# Fitting a minibinder to the helical surface of RecX

A binder for this site on the regulatory protein RecX, from Marinilabiliales, faces a chemically mixed surface. Arginines, lysines and glutamates lie among aromatic and aliphatic side chains, so covering the nonpolar groups risks stripping water from the charged ones.

Target sequence: MNPILNYKDALNKAAALCSKSEKCSGDIRKKLLDWGLSPEDANKAIAWLQEEKFLDDERFAGFFARDKFRFNGWGRIKIRYTLRQKDVASSIIDKAVAAIDENDYRRFLKELIQAKAGKTKAESTYEKKAKLVRYAQGRGFEPELIFNAVDDVLAGEE

Starting minibinder, 89 residues: MAEKAIESLKKIASKLGLLSPENIKTIENLMKMVKKIKGMSLKKKEKIIEAKIKEFDKEGQKASKKDEKLALFKYLAVQFLFKILVHLQ

In silico complex, binder last:
Amino acid sequence: MNPILNYKDALNKAAALCSKSEKCSGDIRKKLLDWGLSPEDANKAIAWLQEEKFLDDERFAGFFARDKFRFNGWGRIKIRYTLRQKDVASSIIDKAVAAIDENDYRRFLKELIQAKAGKTKAESTYEKKAKLVRYAQGRGFEPELIFNAVDDVLAGEE
Amino acid sequence: MAEKAIESLKKIASKLGLLSPENIKTIENLMKMVKKIKGMSLKKKEKIIEAKIKEFDKEGQKASKKDEKLALFKYLAVQFLFKILVHLQ
């Protein structure tokens, strides 16, 4: 059984969570609702947390995008998809994703595919391409970039 | 827009030698689908696109050892469907 919290206790618990690490308003709203707040009270709590700078979706999304690219090797499509599922506004997502350095991004993708290609055995060129494409797809990179990087890497092996 | 993504899918599939009659028909059906869903709610559009992603991913896995061009095409189509999904309005 999950405890039901009054407004004050729920707000304090949410603020404590925000102090430990950056949070998005969508995730905090879900927690407030799970703790038994009405939708109206959850919205009131979110507004207070935002006014007091405990929550800032732009700050969250910027940190999230940079962190997931640099430390988890996610491409921009996976970052966008995940932020969208967290109810982050599309304009905020655009800004966060655009801040990833394009040269670093393309270099990382090429290196990722290069390393995988060296370990990948296949009976045909199409089979090898399919394996590499699916590998990079799982990381959420753009199809146009994946296609170009796979062709570039495989041309270098010939 | 979603239509531009389907056109890009066709262009890249052409460059990769993947435009069989079957794959051309799939592209045409995807174009019809994106035009048909245009007037639907955001939630309904998402559900339809997500269902198509699941369908094509399963078909690509099924084809991977038997029809390598079809498998590559389906994986490519899944990527463009994800691109559409994350930009839906």
């Amino acid at each position: 059984m999950n405890p039901i919290l009054n407004y004050k206790d729920a707000l304090n618990k949410a603020a404590a969570l925000c102090s430990k690490s950056e949070k998005c308003s969508g995730d905090i709203r879900k927690k407030l609702l799970d703790w038994g707040l009405s939708p109206e009270d959850a919205n009131k709590a979110i507004a207070w947390l935002q006014e007091e700078k405990f929550l800032d979706d732009e700050r969250f999304a910027g940190f999230f995008a940079r962190d997931k690219f640099r430390f988890n090797g996610w491409g921009r499509i996976k970052i966008r998809y995940t932020l969208r599922q967290k109810d982050v506004a599309s304009s905020i997502i655009d800004k966060a994703v655009a801040a990833i350095d394009e040269n670093d991004y393309r270099r990382f993708l090429k290196e990722l595919i290069q390393a995988k290609a060296g370990k990948t055995k296949a009976e045909s060129t199409y089979e090898k391409k399919a394996k590499l494409v699916r590998y990079a797809q799982g990381r959420g990179f753009e199809p146009e970039l994946i296609f170009n990087a796979v062709d570039d890497v495989l041309a270098g092996e010939e | 827009m979603a239509e531009k993504a389907i056109e890009s899918l066709k262009k890249i599939a052409s460059k990769l030698g993947l435009l069989s009659p079957e794959n051309i028909k799939t592209i045409e059906n995807l174009m019809k689908m994106v035009k048909k869903i245009k007037g639907m709610s955001l939630k309904k559009k998402e559900k339809i696109i997500e269902a198509k992603i699941k369908e094509f991913d399963k078909e690509g896995q099924k084809a991977s050892k038997k029809d390598e061009k079809l498998a590559l095409f389906k994986y490519l189509a899944v990527q463009f469907l994800f691109k559409i999904l994350v930009h839906l309005q």

All structures and changes in binding described here are computed, not measured. Each variant is built on the best design so far, the working design, and compared with it.

## Helices 3 and 4 of the binder

For E46R with F80D, the prediction is impaired binding. In the starting design, binder Glu46 forms a salt bridge with target Arg84, and binder Phe80 rests against target Pro143 and Glu144. The variant cannot be placed reliably. Either change could bring like charges together, but their effects are not separable.

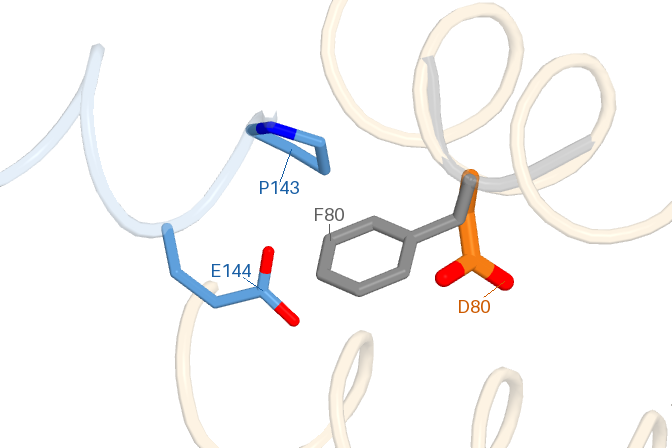
F80D near target Pro143 and Glu144, with the variant laid onto the earlier pose, the old side chain gray, the new one orange and target residues blue. Only one of the repeated predictions is pictured each time, with dashes for its possible hydrogen bonds; the text follows the consensus of the predictions, so the two can differ.

Predicted binding under E68P is greatly improved, and this becomes the working design. Binder Glu68 hydrogen-bonds to target Ser124 and touches Tyr126 and Glu127, close to the latter's negative charge. Proline gives up the hydrogen bond but stays against both other residues. It probably relieves repulsion, and its ring may suit the start of helix 4.

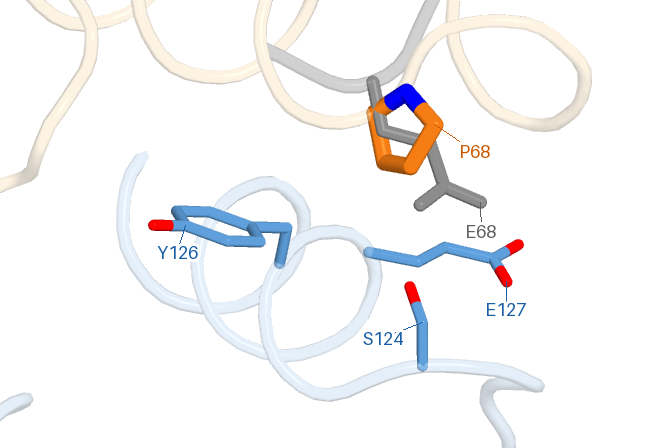
E68P beside target Ser124, Tyr126 and Glu127.

Y75R with H87L is modelled as strongly affinity-reducing. In the working design, binder Tyr75 lies against target Ala130 and Arg134, and binder His87 against target Arg80. No dependable arrangement emerges for the variant. An arginine facing Arg134 could be repelled, though losing the histidine may also matter.

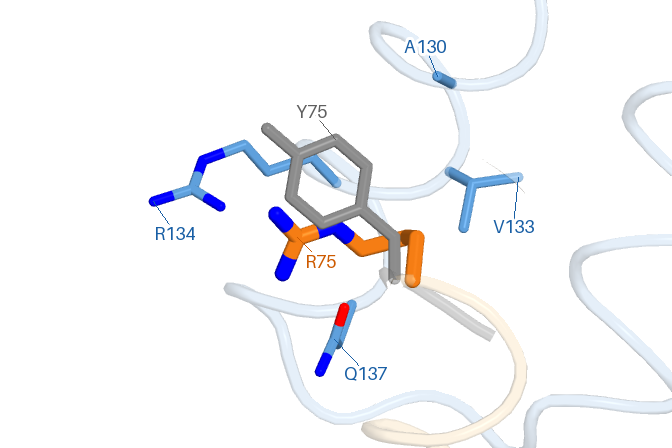
Y75R with target Ala130, Val133, Arg134 and Gln137.

For H87Q alone, the calculation gives severely impaired binding. Glutamine loses the histidine's contact with target Arg80 and only grazes Arg84. Binder Leu85 gains a backbone hydrogen bond to Arg84, but binder Gln79, Phe80 and Val86 each lose an interaction. The imidazole ring may help seat this end of helix 4.

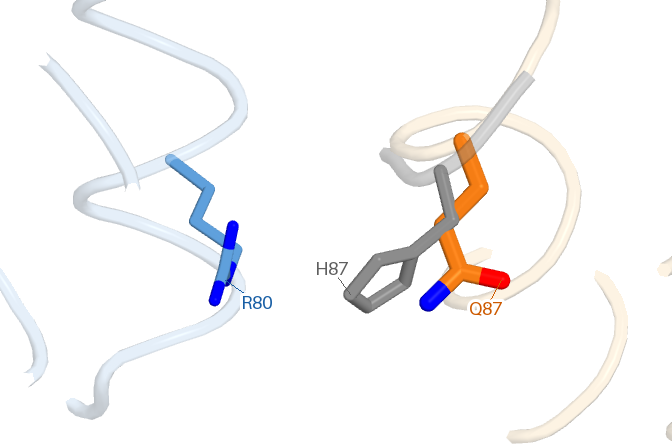
H87Q beside target Arg80.

## The loop before helix 4 and the helical face

Binding under S64K is predicted to be impaired. Binder Ser64, in a loop, only brushes target Glu127, and lysine finds no lasting partner despite its opposite charge. These contacts do not explain the loss.

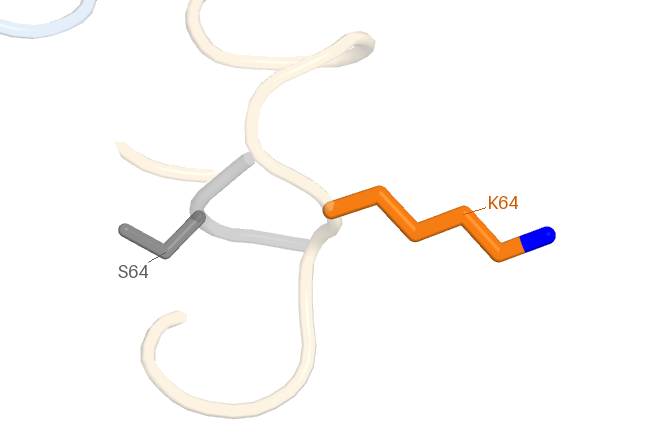
S64K, with the old binder laid onto the new pose and no target residue near enough to draw.

S64N with V86A is computed to be strongly affinity-enhancing, and both changes are carried forward. Binder Asn64 makes no persistent target contact. Binder Ala86 keeps the valine's contacts with target Arg80 and Tyr81 but not Ile77, while binder Phe82 now reaches target Ile77 and Lys78. Binder Glu46 gains a hydrogen bond to target Gln85, and binder Leu88 loses its backbone bond to target Arg84. The smaller alanine may let the helix settle closer, although neither change can be credited alone.

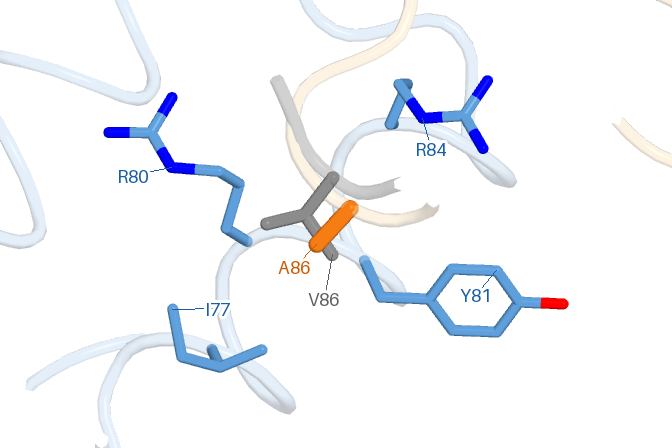
V86A among target Ile77, Arg80, Tyr81 and Arg84.

For E46R with Q79I, modelling gives essentially unaltered binding, so the working design stands. Binder Arg46 still hydrogen-bonds to target Gln85, but faces Arg84 with a like charge in place of a salt bridge. Binder Ile79 loses the glutamine's hydrogen bond to the backbone of target Val133 and adds contact with Ile146. The effects may cancel, or both may be small. Tolerance of E46R here casts suspicion on F80D in the earlier pair, without isolating it.

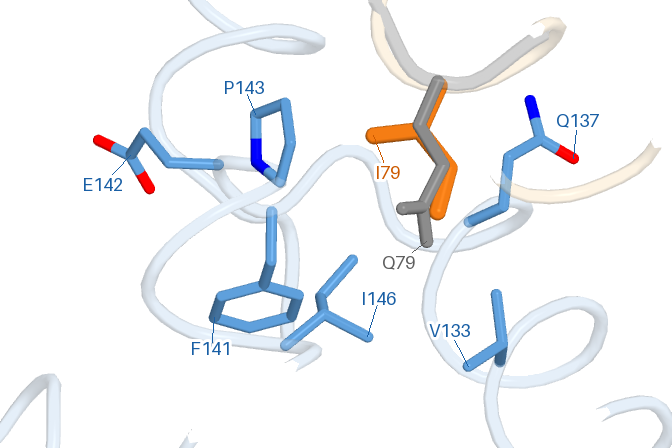
Q79I with target Val133, Gln137, Pro143 and Ile146.

Predicted binding under L72F is severely impaired. Phenylalanine meets the same target residues as leucine: Tyr126, Lys129, Ala130 and Val133. However, binder Pro68 loses contact with target Tyr126 and Glu127, and binder Phe82 with target Lys78. The larger, stiffer ring plausibly props the helix away from the surface.

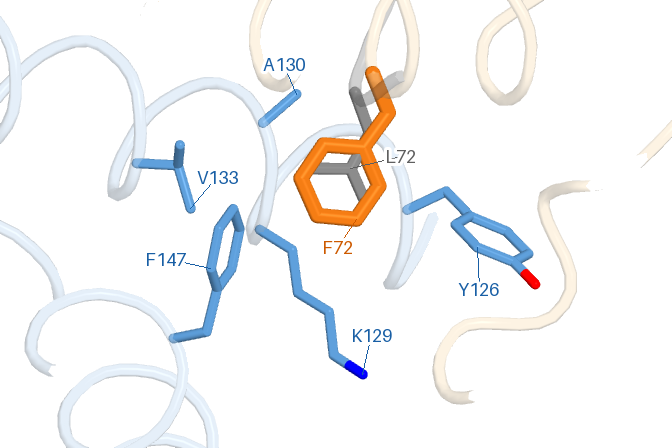
L72F among target Tyr126, Lys129, Ala130, Val133 and Phe147.

## The binder's tail, helix 1 and the start of helix 4

Q89M is predicted to be about affinity-neutral and is not kept. Whether glutamine or methionine, the binder's terminal residue only skims target Ser90, so its polarity probably matters little.

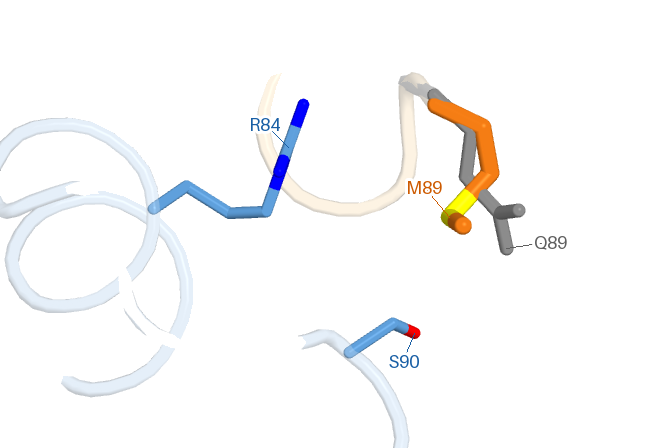
Q89M near target Arg84 and Ser90.

For I12V with L88V, the computed result is impaired binding. Binder Ile12, on helix 1, spans target Glu144 and Phe147, whereas valine reaches only Phe147. Binder Phe80 also loses touch with Glu144. Position 88 remains marginal to target Arg84, so thinner packing around Glu144 is the likelier cause, though the pair cannot establish this.

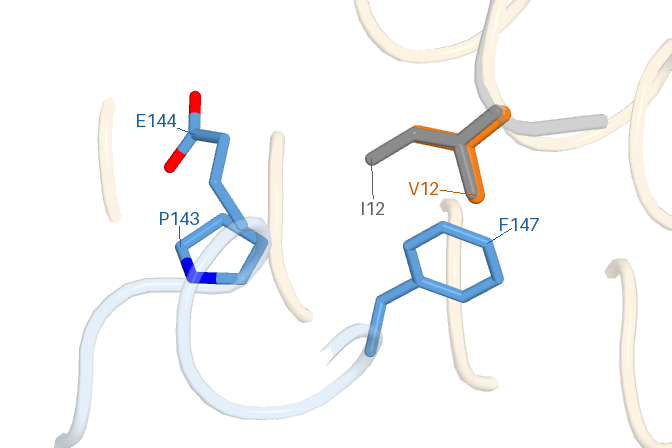
I12V with target Pro143, Glu144 and Phe147.

Binding under P68R is expected to be greatly impaired. Arginine trades the proline's close fit against target Tyr126 and Glu127 for salt bridges to Glu123 and Glu127. Meanwhile, binder Asp57 loses its salt bridge to target Arg134, and binder Leu72 its contact with target Lys129. The new ion pairs, even with gains farther along helix 4, apparently fail to repay these losses and the added flexibility.

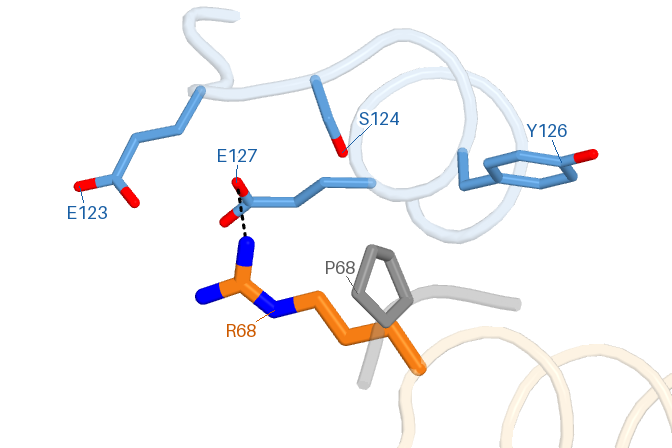
P68R with target Glu123, Ser124, Tyr126 and Glu127.

K69V is modelled as strongly affinity-reducing. Both side chains touch target Tyr126, but binder Glu46 loses its hydrogen bond to target Gln85, and binder Gln79 its packing against target Val133. Valine is β-branched and less suited to helices than lysine, so it may shift helix 4; the local contact alone offers no explanation.

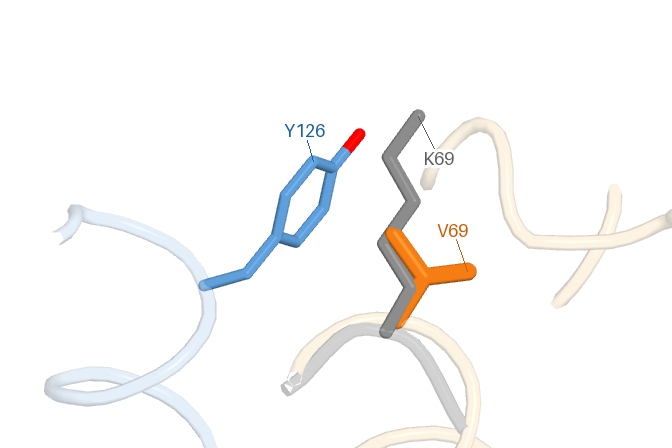
K69V beside target Tyr126.

For L88A, the prediction is practically unaltered binding, and leucine stays. Either side chain makes only glancing contact with target Arg84. This tolerance of shortening supports the idea that I12V drives the loss in its pairing with L88V.

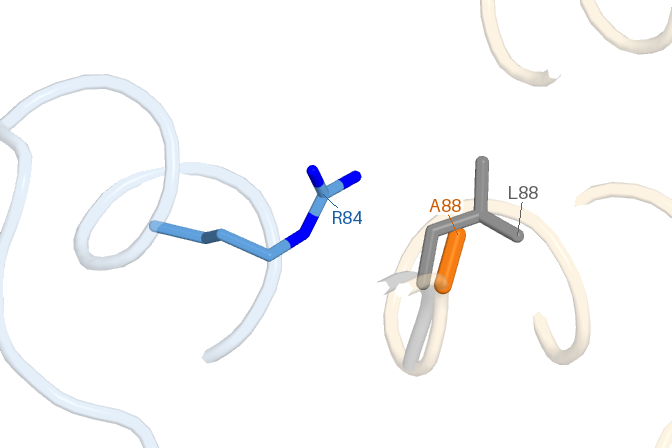
L88A near target Arg84.

## The surface around target Gln137

Predicted binding under Q79A is improved, and the change joins the working design. Alanine keeps contact with target Gln137 and Pro143 but gives up the glutamine's packing and hydrogen bond with Val133. Binder Leu76 now meets Val133, and binder Lys83 reaches target Ile77. A small, helix-favoring residue may let its neighbors fit better, outweighing the lost bond.

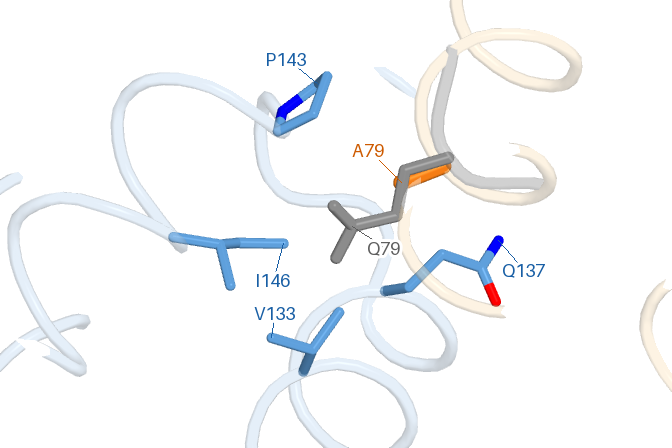
Q79A with target Val133, Gln137, Pro143 and Ile146.

N64D with F82W is computed to be roughly affinity-neutral, and neither change is retained. Where binder Asn64 scarcely meets target Glu127, aspartate brings a like charge close. Binder Trp82 keeps the phenylalanine's contact with target Tyr81 but exchanges Ile77 and Lys78 for Gln137. Both changes may be tolerated, or one may offset the other.

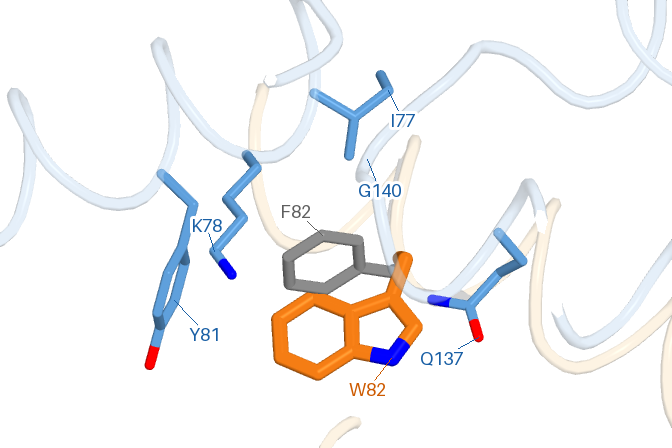
F82W among target Ile77, Lys78, Tyr81, Gln137 and Gly140.

## The interface as a whole

The best design carries S64N, E68P, Q79A and V86A. Its interface is confidently modelled, and its predicted binding is far better than that of the starting design.

Final sequence: MAEKAIESLKKIASKLGLLSPENIKTIENLMKMVKKIKGMSLKKKEKIIEAKIKEFDKEGQKANKKDPKLALFKYLAVAFLFKILAHLQ

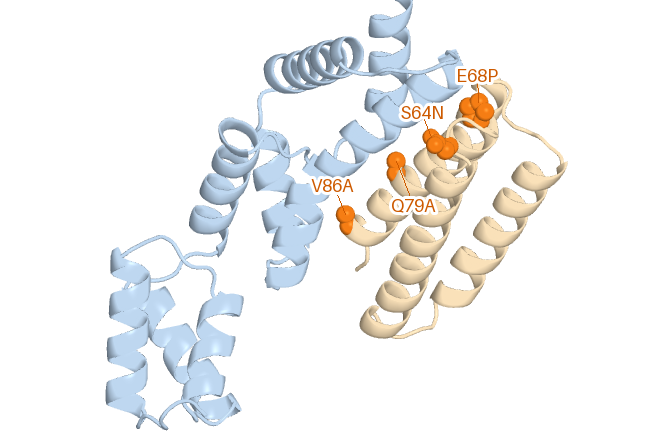
The final complex, with the target pale blue, the binder pale orange and side chains that differ from the start as orange spheres.

The predictions favor an interface carried by a closely seated helix 4. At its start, they prefer proline at binder position 68, against target Tyr126 and Glu127, followed by lysine at 69 and leucine at 72. Farther along, they favor alanine at 79, alanine at 86 (tested only alongside Asn64), and histidine at 87 against target Arg80.

In the final model, binder Tyr75, Phe80 and Phe82 supply aromatic packing, and binder Ile12 covers target Glu144 and Phe147. Binder Glu46, Asp57 and Lys83 pair with target Arg84, Arg134 and Glu144, respectively. None of these binder residues is tested alone. Tail positions 88 and 89 appear permissive.

The predictions disfavor glutamate or arginine at binder position 68, valine at 69, phenylalanine at 72, glutamine at 87 and lysine at 64. On this surface, they tend to reward a close helical fit over an extra hydrogen bond or salt bridge.